Engineer: The target is a restriction endonuclease type IV Mrr domain-containing protein from unclassified Candidatus Bathyarchaeota.

Target sequence: MRPTGGQGIRHTLYELVSTYFRQRGYQIEEDPLLEGNSGIPHKFHLLIKKGNQQHLVKVLDWKRTVGVNMVINMDRASADVGFHNPIMTSEKFSGHAKAYANRRGVKLLTKLEIIRGLG

Starting nanobody, numbered sequentially: QVQLQESGGGLVQAGGSLRLTCALSERLSDDYVLGWFRQPPGKEREFVASLFLDDGRTHYTDSVKGRFTISRDNAENTLYLQMNSLKTEDTAVYYCAAWEEFGSDSAGPYFYWGQGTQVTVSS

A model of the two together, with the target as the first chain:
Amino acid sequence: MRPTGGQGIRHTLYELVSTYFRQRGYQIEEDPLLEGNSGIPHKFHLLIKKGNQQHLVKVLDWKRTVGVNMVINMDRASADVGFHNPIMTSEKFSGHAKAYANRRGVKLLTKLEIIRGLG
Amino acid sequence: QVQLQESGGGLVQAGGSLRLTCALSERLSDDYVLGWFRQPPGKEREFVASLFLDDGRTHYTDSVKGRFTISRDNAENTLYLQMNSLKTEDTAVYYCAAWEEFGSDSAGPYFYWGQGTQVTVSS
């Protein structure tokens, strides 16, 4: 009989994403709050760093499909604080979101891709 | 549409305090950020402070850190700005604002603004 609790530890998407990038040699700054060139503060979940690479990360831990407007907003927010090639993670992304991300250099990672990458 | 109304402005001597109040016409979801901006005479509107509704985190422009405190009353749909140790350079029209953290599906600006309240700090 398993101990009280019955199940193993459940990992949030945030925890999975954090582990995913740490295993790949990134240093992680959590919960960055950065003032944009527009004067608007922007909140992100991670700032990951490896060598000269720096990427802002937004983790959307929900079941609904992420649409293109969310990706546009992340692209704009990252640019406003002076970073390129932001990363978004979630369960799934729409076709329009993927197309925009590909054109703009926004990296989209699904939860499934993260889990597979953890091995 | 949410409507924002500021109050509490006025004339105060340097070193003094004021508390600004912003009444919101309706409760906003946790996707929103509440904040204060100000427009000094002859200058563009500038950010002062923000409060993120999803986690309660606050952020302040450097010139007001340690002197100003943003807070809210969850039950009354009211945002506050406590301004202490006021300086003549704090003289401005202060605006309450609300905007979506992630933005909306619309292409336009997502800010809701109050009409402003004048704060004048005399030496």
């Amino acid at each position: 009989m398993r101990p009280t609790g019955g199940q193993g530890i459940r990992h949030t998407l945030y925890e999975l994403v954090s582990t995913y990038f740490r295993q790949r040699g990134y240093q992680i700054e959590e919960d960055p709050l950065l003032e944009g060139n527009s004067g608007i503060p922007h909140k992100f979940h991670l700032l990951i760093k490896k060598g000269n690479q720096q990427h802002l990360v937004k983790v959307l831990d929900w079941k609904r499909t992420v649409g293109v407007n969310m990706v546009i907003n992340m692209d704009r927010a990252s640019a406003d604080v002076g970073f390129h090639n932001p990363i978004m993670t979630s369960e799934k992304f729409s076709g329009h979101a993927k197309a925009y991300a590909n054109r703009r250099g926004v990296k989209l990672l699904t939860k499934l891709e993260i889990i597979r990458g953890l091995g | 549409q949410v409507q924002l109304q500021e109050s509490g402005g006025g004339l105060v001597q340097a070193g003094g305090s004021l508390r600004l109040t912003c009444a919101l016409s309706e409760r906003l979801s946790d996707d929103y950020v509440l904040g204060w901006f100000r427009q000094p005479p002859g200058k563009e509107r500038e950010f002062v402070a923000s409060l993120f509704l999803d986690d309660g985190r606050t952020h302040y422009t450097d010139s007001v850190k340690g002197r100003f405190t943003i807070s809210r009353d969850n039950a009354e749909n009211t945002l506050y700005l406590q301004m202490n140790s006021l300086k003549t350079e704090d003289t401005a029209v202060y605006y309450c604002a609300a905007w979506e953290e992630f933005g909306s599906d619309s292409a336009g600006p997502y800010f809701y603004w109050g009409q402003g309240t004048q704060v004048t700090v005399s030496s």

All structures and binding effects here are predicted, not measured.

Round 1 is F52L+D105Y. Binder Phe52 in CDR2 rests against target Leu33 and Lys43, while Asp105 in CDR3 hydrogen-bonds to target Asn69. What happens?

Analyst: Computed binding goes down sharply, so the start remains the parent sequence. No reliable placement emerges, and either edit could be responsible.

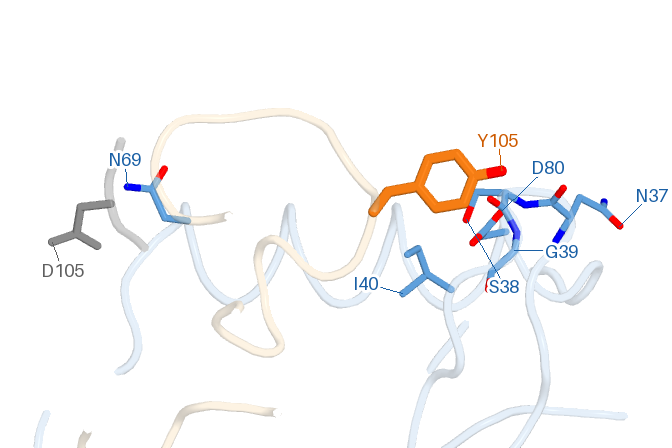
D105Y overlaid on the parent pose near target Ile40 and Asn69, with the old side chain gray, the new orange and target residues blue. Throughout, dashed lines are the polar contacts of just the one model drawn; the description keeps to bonds found in a majority of the models.

Engineer: Round 2 is R57H, in CDR2. The arginine touches target Asp31 and Lys43 and hydrogen-bonds to the Asp31 backbone.

Analyst: It scores below the parent sequence. Its contacts are uncertain, but histidine may be too short to reach that backbone.

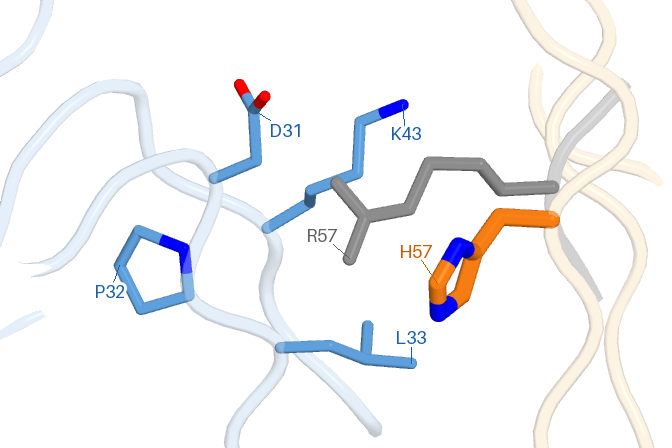
R57H beside target Asp31, Leu33 and Lys43.

Engineer: Round 3, F52M, replaces the ring lying against target Leu33 and Lys43.

Analyst: The edit is computed to be unfavorable, with no dependable pose. Methionine is also hydrophobic, so the ring's flat shape may matter.

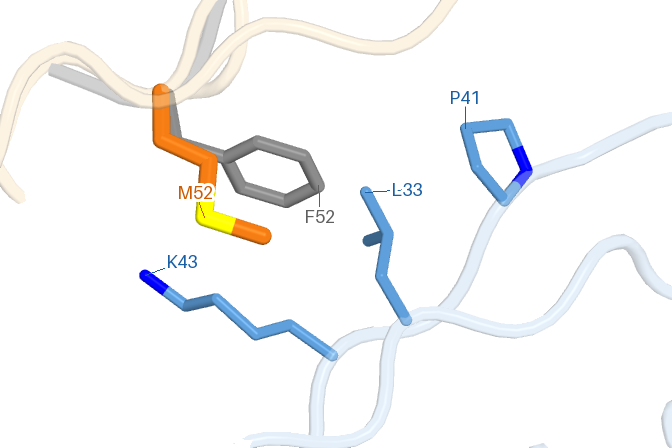
F52M overlaid near target Leu33, Pro41 and Lys43.

Engineer: What about round 4, R57D+S104L? Binder Arg57 bonds to target Asp31, and Ser104 in CDR3 grazes target Asn69 and Asn73.

Analyst: The pair scores far below the parent sequence and cannot be placed reliably. Aspartate might repel target Asp31, though this round cannot separate the edits.

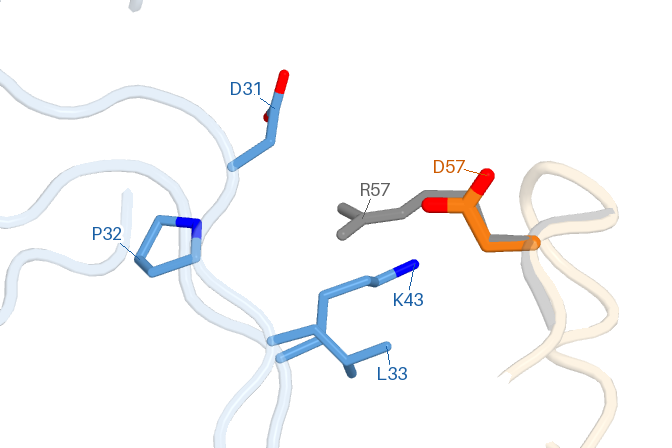
R57D overlaid near target Asp31, Leu33 and Lys43.

Engineer: Round 5 is D54W. This CDR2 aspartate forms a salt bridge with target Lys43.

Analyst: Computed binding goes down steeply. The geometry is unresolved, but tryptophan cannot pair charges with lysine, and its bulk may add a cost.

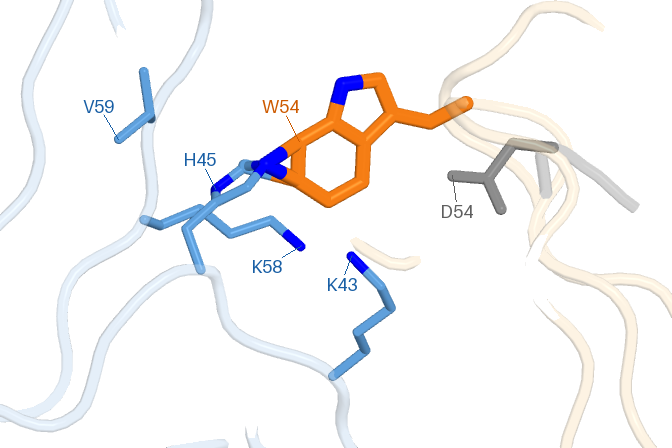
D54W near target Lys43, His45 and Lys58.

Engineer: Round 6 combines F52S+D55N. Binder Phe52 contacts target Leu33 and Lys43, and binder Asp55 also salt-bridges that lysine.

Analyst: Together they are computed to be strongly unfavorable. With no trustworthy pose, lost nonpolar surface and lost charge are both plausible causes.

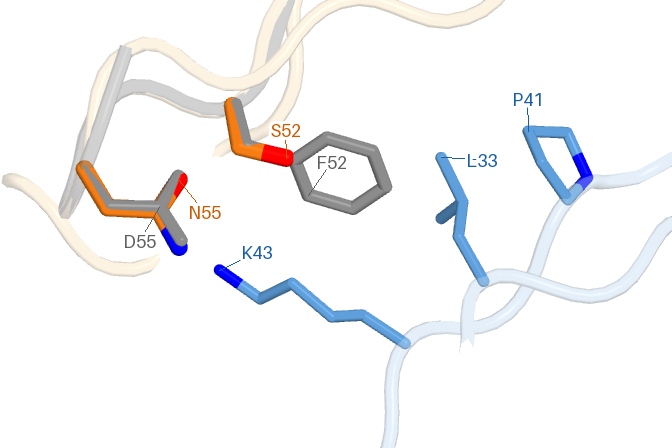
F52S+D55N overlaid near target Leu33, Pro41 and Lys43.

Engineer: Round 7 takes S104L alone, where serine brushes target Asn69 and Asn73.

Analyst: Computed binding goes down, though less than with R57D included. Leucine's placement is unclear; a branched hydrocarbon may suit these polar neighbors poorly.

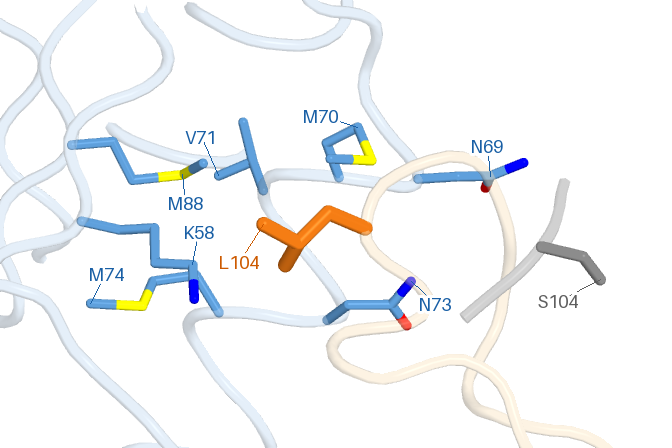
S104L overlaid near target Asn69, Met70 and Asn73.

Engineer: Round 8 is D54T+F102V. Binder Asp54 pairs with target Lys43, and Phe102 in CDR3 leans on target Lys58 and Met70.

Analyst: This scores far below the parent sequence, without a settled pose. Threonine removes a charge and valine offers less surface; either could hurt.

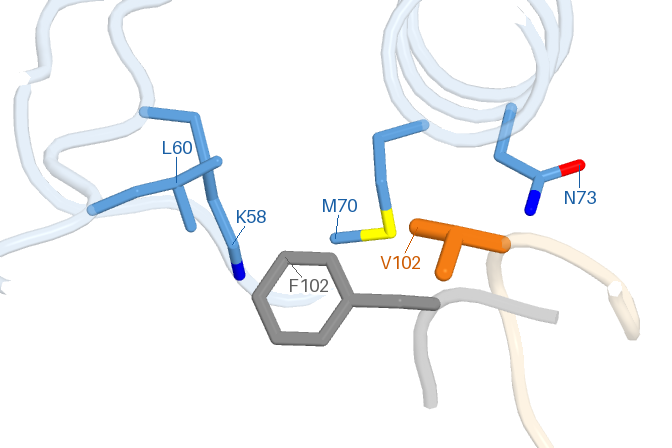
F102V overlaid near target Lys58, Leu60 and Met70.

Engineer: In round 9, R57Y replaces the arginine bonded to target Asp31's backbone.

Analyst: Computed binding goes down a long way, and the contacts are uncertain. Alongside the other replacements here, this suggests arginine's reach and positive charge are useful.

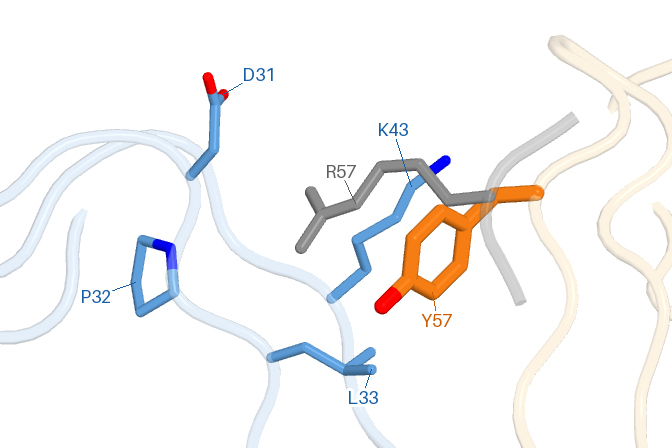
R57Y beside target Asp31, Pro32 and Lys43.

Engineer: Round 10, F52H, exchanges the ring touching target Leu33 and Lys43 for another.

Analyst: It is computed to be highly unfavorable, with no clear placement. Histidine is smaller and more polar, so, given methionine's result, the site probably prefers a ring that is also hydrophobic.

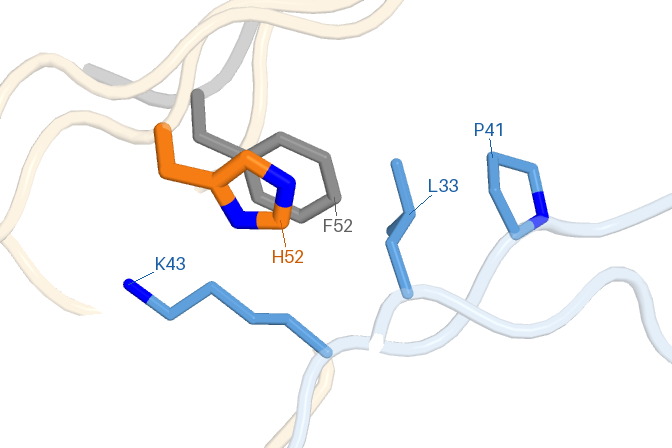
F52H beside target Leu33, Pro41 and Lys43.

Engineer: Round 11 is W99L. This CDR3 tryptophan only skims target Ile40 and Pro41.

Analyst: It scores far below the parent sequence, which is still the starting design. No reliable pose emerges, and such light contacts don't explain the loss. Tryptophan might support the loop's shape.

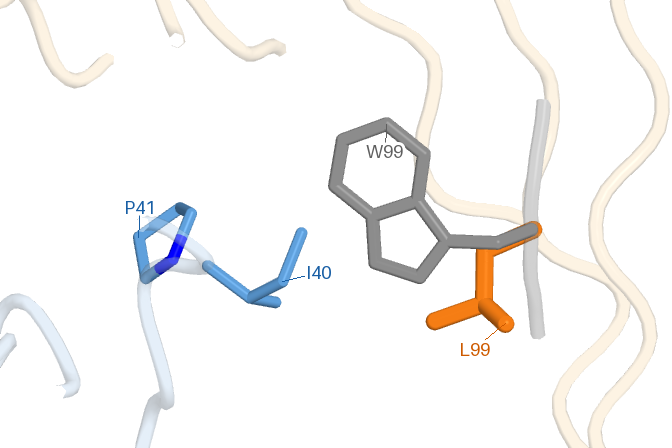
W99L overlaid near target Ile40 and Pro41.

Engineer: Round 12 is S104E+A107P, both in CDR3. Ser104 grazes target Asn69 and Asn73, while binder Ala107 has no consistent contact.

Analyst: Computed binding goes up sharply, and this becomes the parent sequence. Binder Glu104 forms a salt bridge with target Arg64, makes a backbone hydrogen bond with Asn69 and touches Met70. Binder Pro107 sits against target Ile72.

Elsewhere, binder Phe47 gains target Gly39 and binder Phe102 gains target Phe44 and Ala77, while binder Arg57 loses its packing against target Asp31. Glutamate offers a charge pairing that leucine could not, and proline may stiffen the loop, but neither edit is isolated.

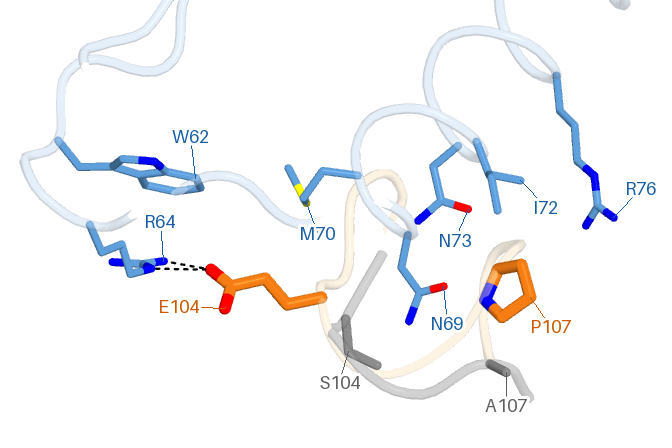
S104E+A107P near target Arg64, Asn69, Met70 and Ile72, with the old binder overlaid on the new pose.

Engineer: Round 13 is G103P. This CDR3 glycine makes a backbone hydrogen bond with target Asn73.

Analyst: It scores above the parent sequence and is carried forward. Proline keeps that bond and also nestles against Asn73, while binder Glu104 gains contact with target Trp62. Restricting a flexible backbone may lower the cost of adopting the bound shape.

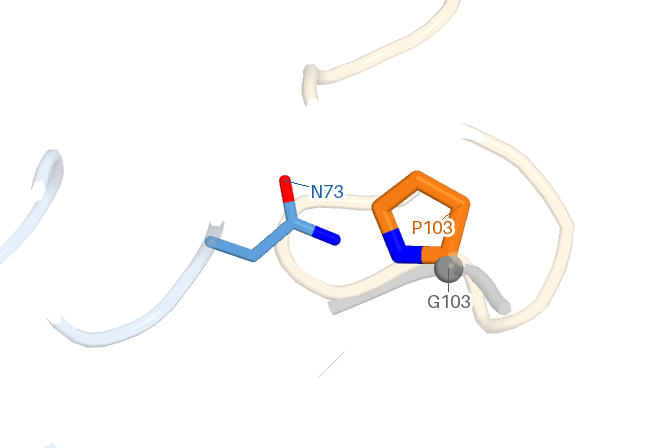
G103P beside target Asn73.

Engineer: How does round 14, E101L, fare? This CDR3 glutamate lies against target His42.

Analyst: It is computed to be strongly unfavorable. Leucine touches target Lys43 instead. Binder Trp99 loses target Ile40, binder Phe102 loses target Ala77, and binder Glu104 loses its backbone bond with target Asn69, suggesting that much of the loop shifts.

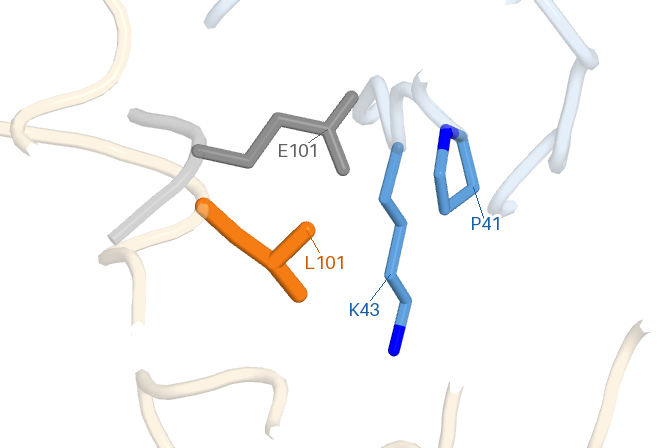
E101L near target Pro41 and Lys43, with the old binder overlaid on the new pose.

Engineer: Round 15 is S50F+F111L. Ser50 in CDR2 brushes target Pro41, and Phe111 in CDR3 rests on target Ile40.

Analyst: Computed binding goes down heavily. Both new residues touch target Ile40, and Phe50 also meets Pro41. However, binder Phe37, Phe47 and Arg57 lose target Ile40, Pro41 and Leu33, respectively. The added ring may displace its neighbors, though F111L could contribute.

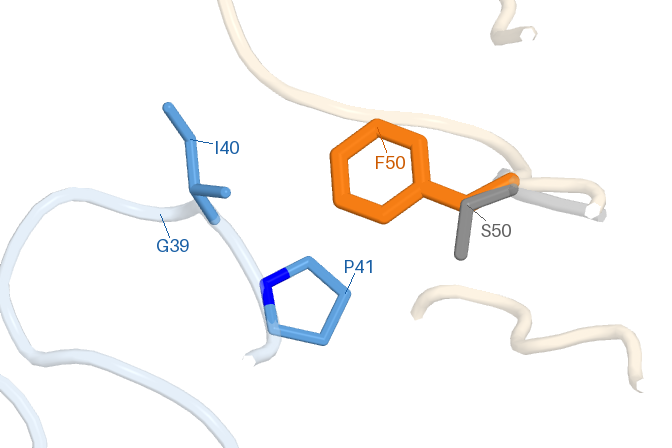
S50F beside target Gly39, Ile40 and Pro41.

Engineer: Round 16 is E100Q+E101L. Binder Glu100 has no stable target contact, while binder Glu101 touches target His42.

Analyst: The pair scores far below the parent sequence, with no dependable placement. E101L alone already carries a large predicted cost, so E100Q's effect is unknown.

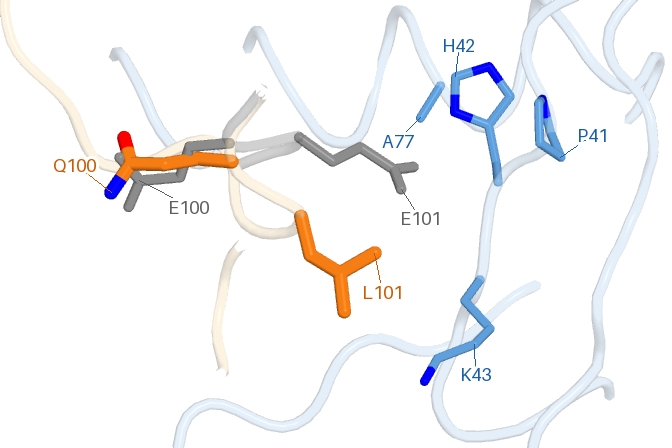
E100Q+E101L overlaid near target Pro41, His42 and Lys43.

Engineer: Which design is best overall?

Analyst: The round 13 design, carrying G103P+S104E+A107P, which scores far above the start in predicted binding.

Its sequence: QVQLQESGGGLVQAGGSLRLTCALSERLSDDYVLGWFRQPPGKEREFVASLFLDDGRTHYTDSVKGRFTISRDNAENTLYLQMNSLKTEDTAVYYCAAWEEFPEDSPGPYFYWGQGTQVTVSS

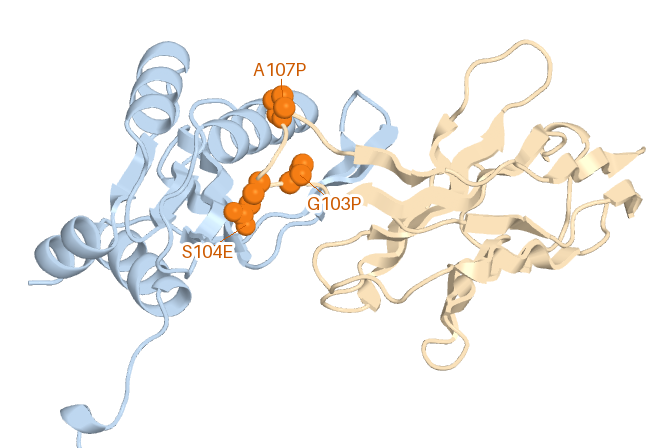
The final complex, with the target pale blue, the binder pale orange and the G103P+S104E+A107P side chains as orange spheres.

Engineer: What does this target want from a binder?

Analyst: Along the target's strands, the predictions favor aromatic side chains: binder Phe37 and Phe47 in the framework, with Phe52, Trp99 and Phe111, cover target Leu33, Ile40 and Pro41. They also favor keeping binder Asp54 and Asp55 beside target Lys43, binder Arg57 at target Asp31's backbone, and binder Glu101 against target His42. Support for binder positions 37, 47, 55 and 111 comes only from contacts or paired edits.

On the helical side, they favor a CDR3 that retains Phe102 against target Met70 and its neighbors, offers Glu104 to target Arg64, and sets prolines at 103 and 107 against target Asn73 and Ile72.

They disfavor replacing binder Phe52 or Arg57, trading the charge at 54 for bulk, and putting leucine at 99, 101 or 104. A large ring at 50 is also suspect, since its new contacts come alongside the loss of established ones.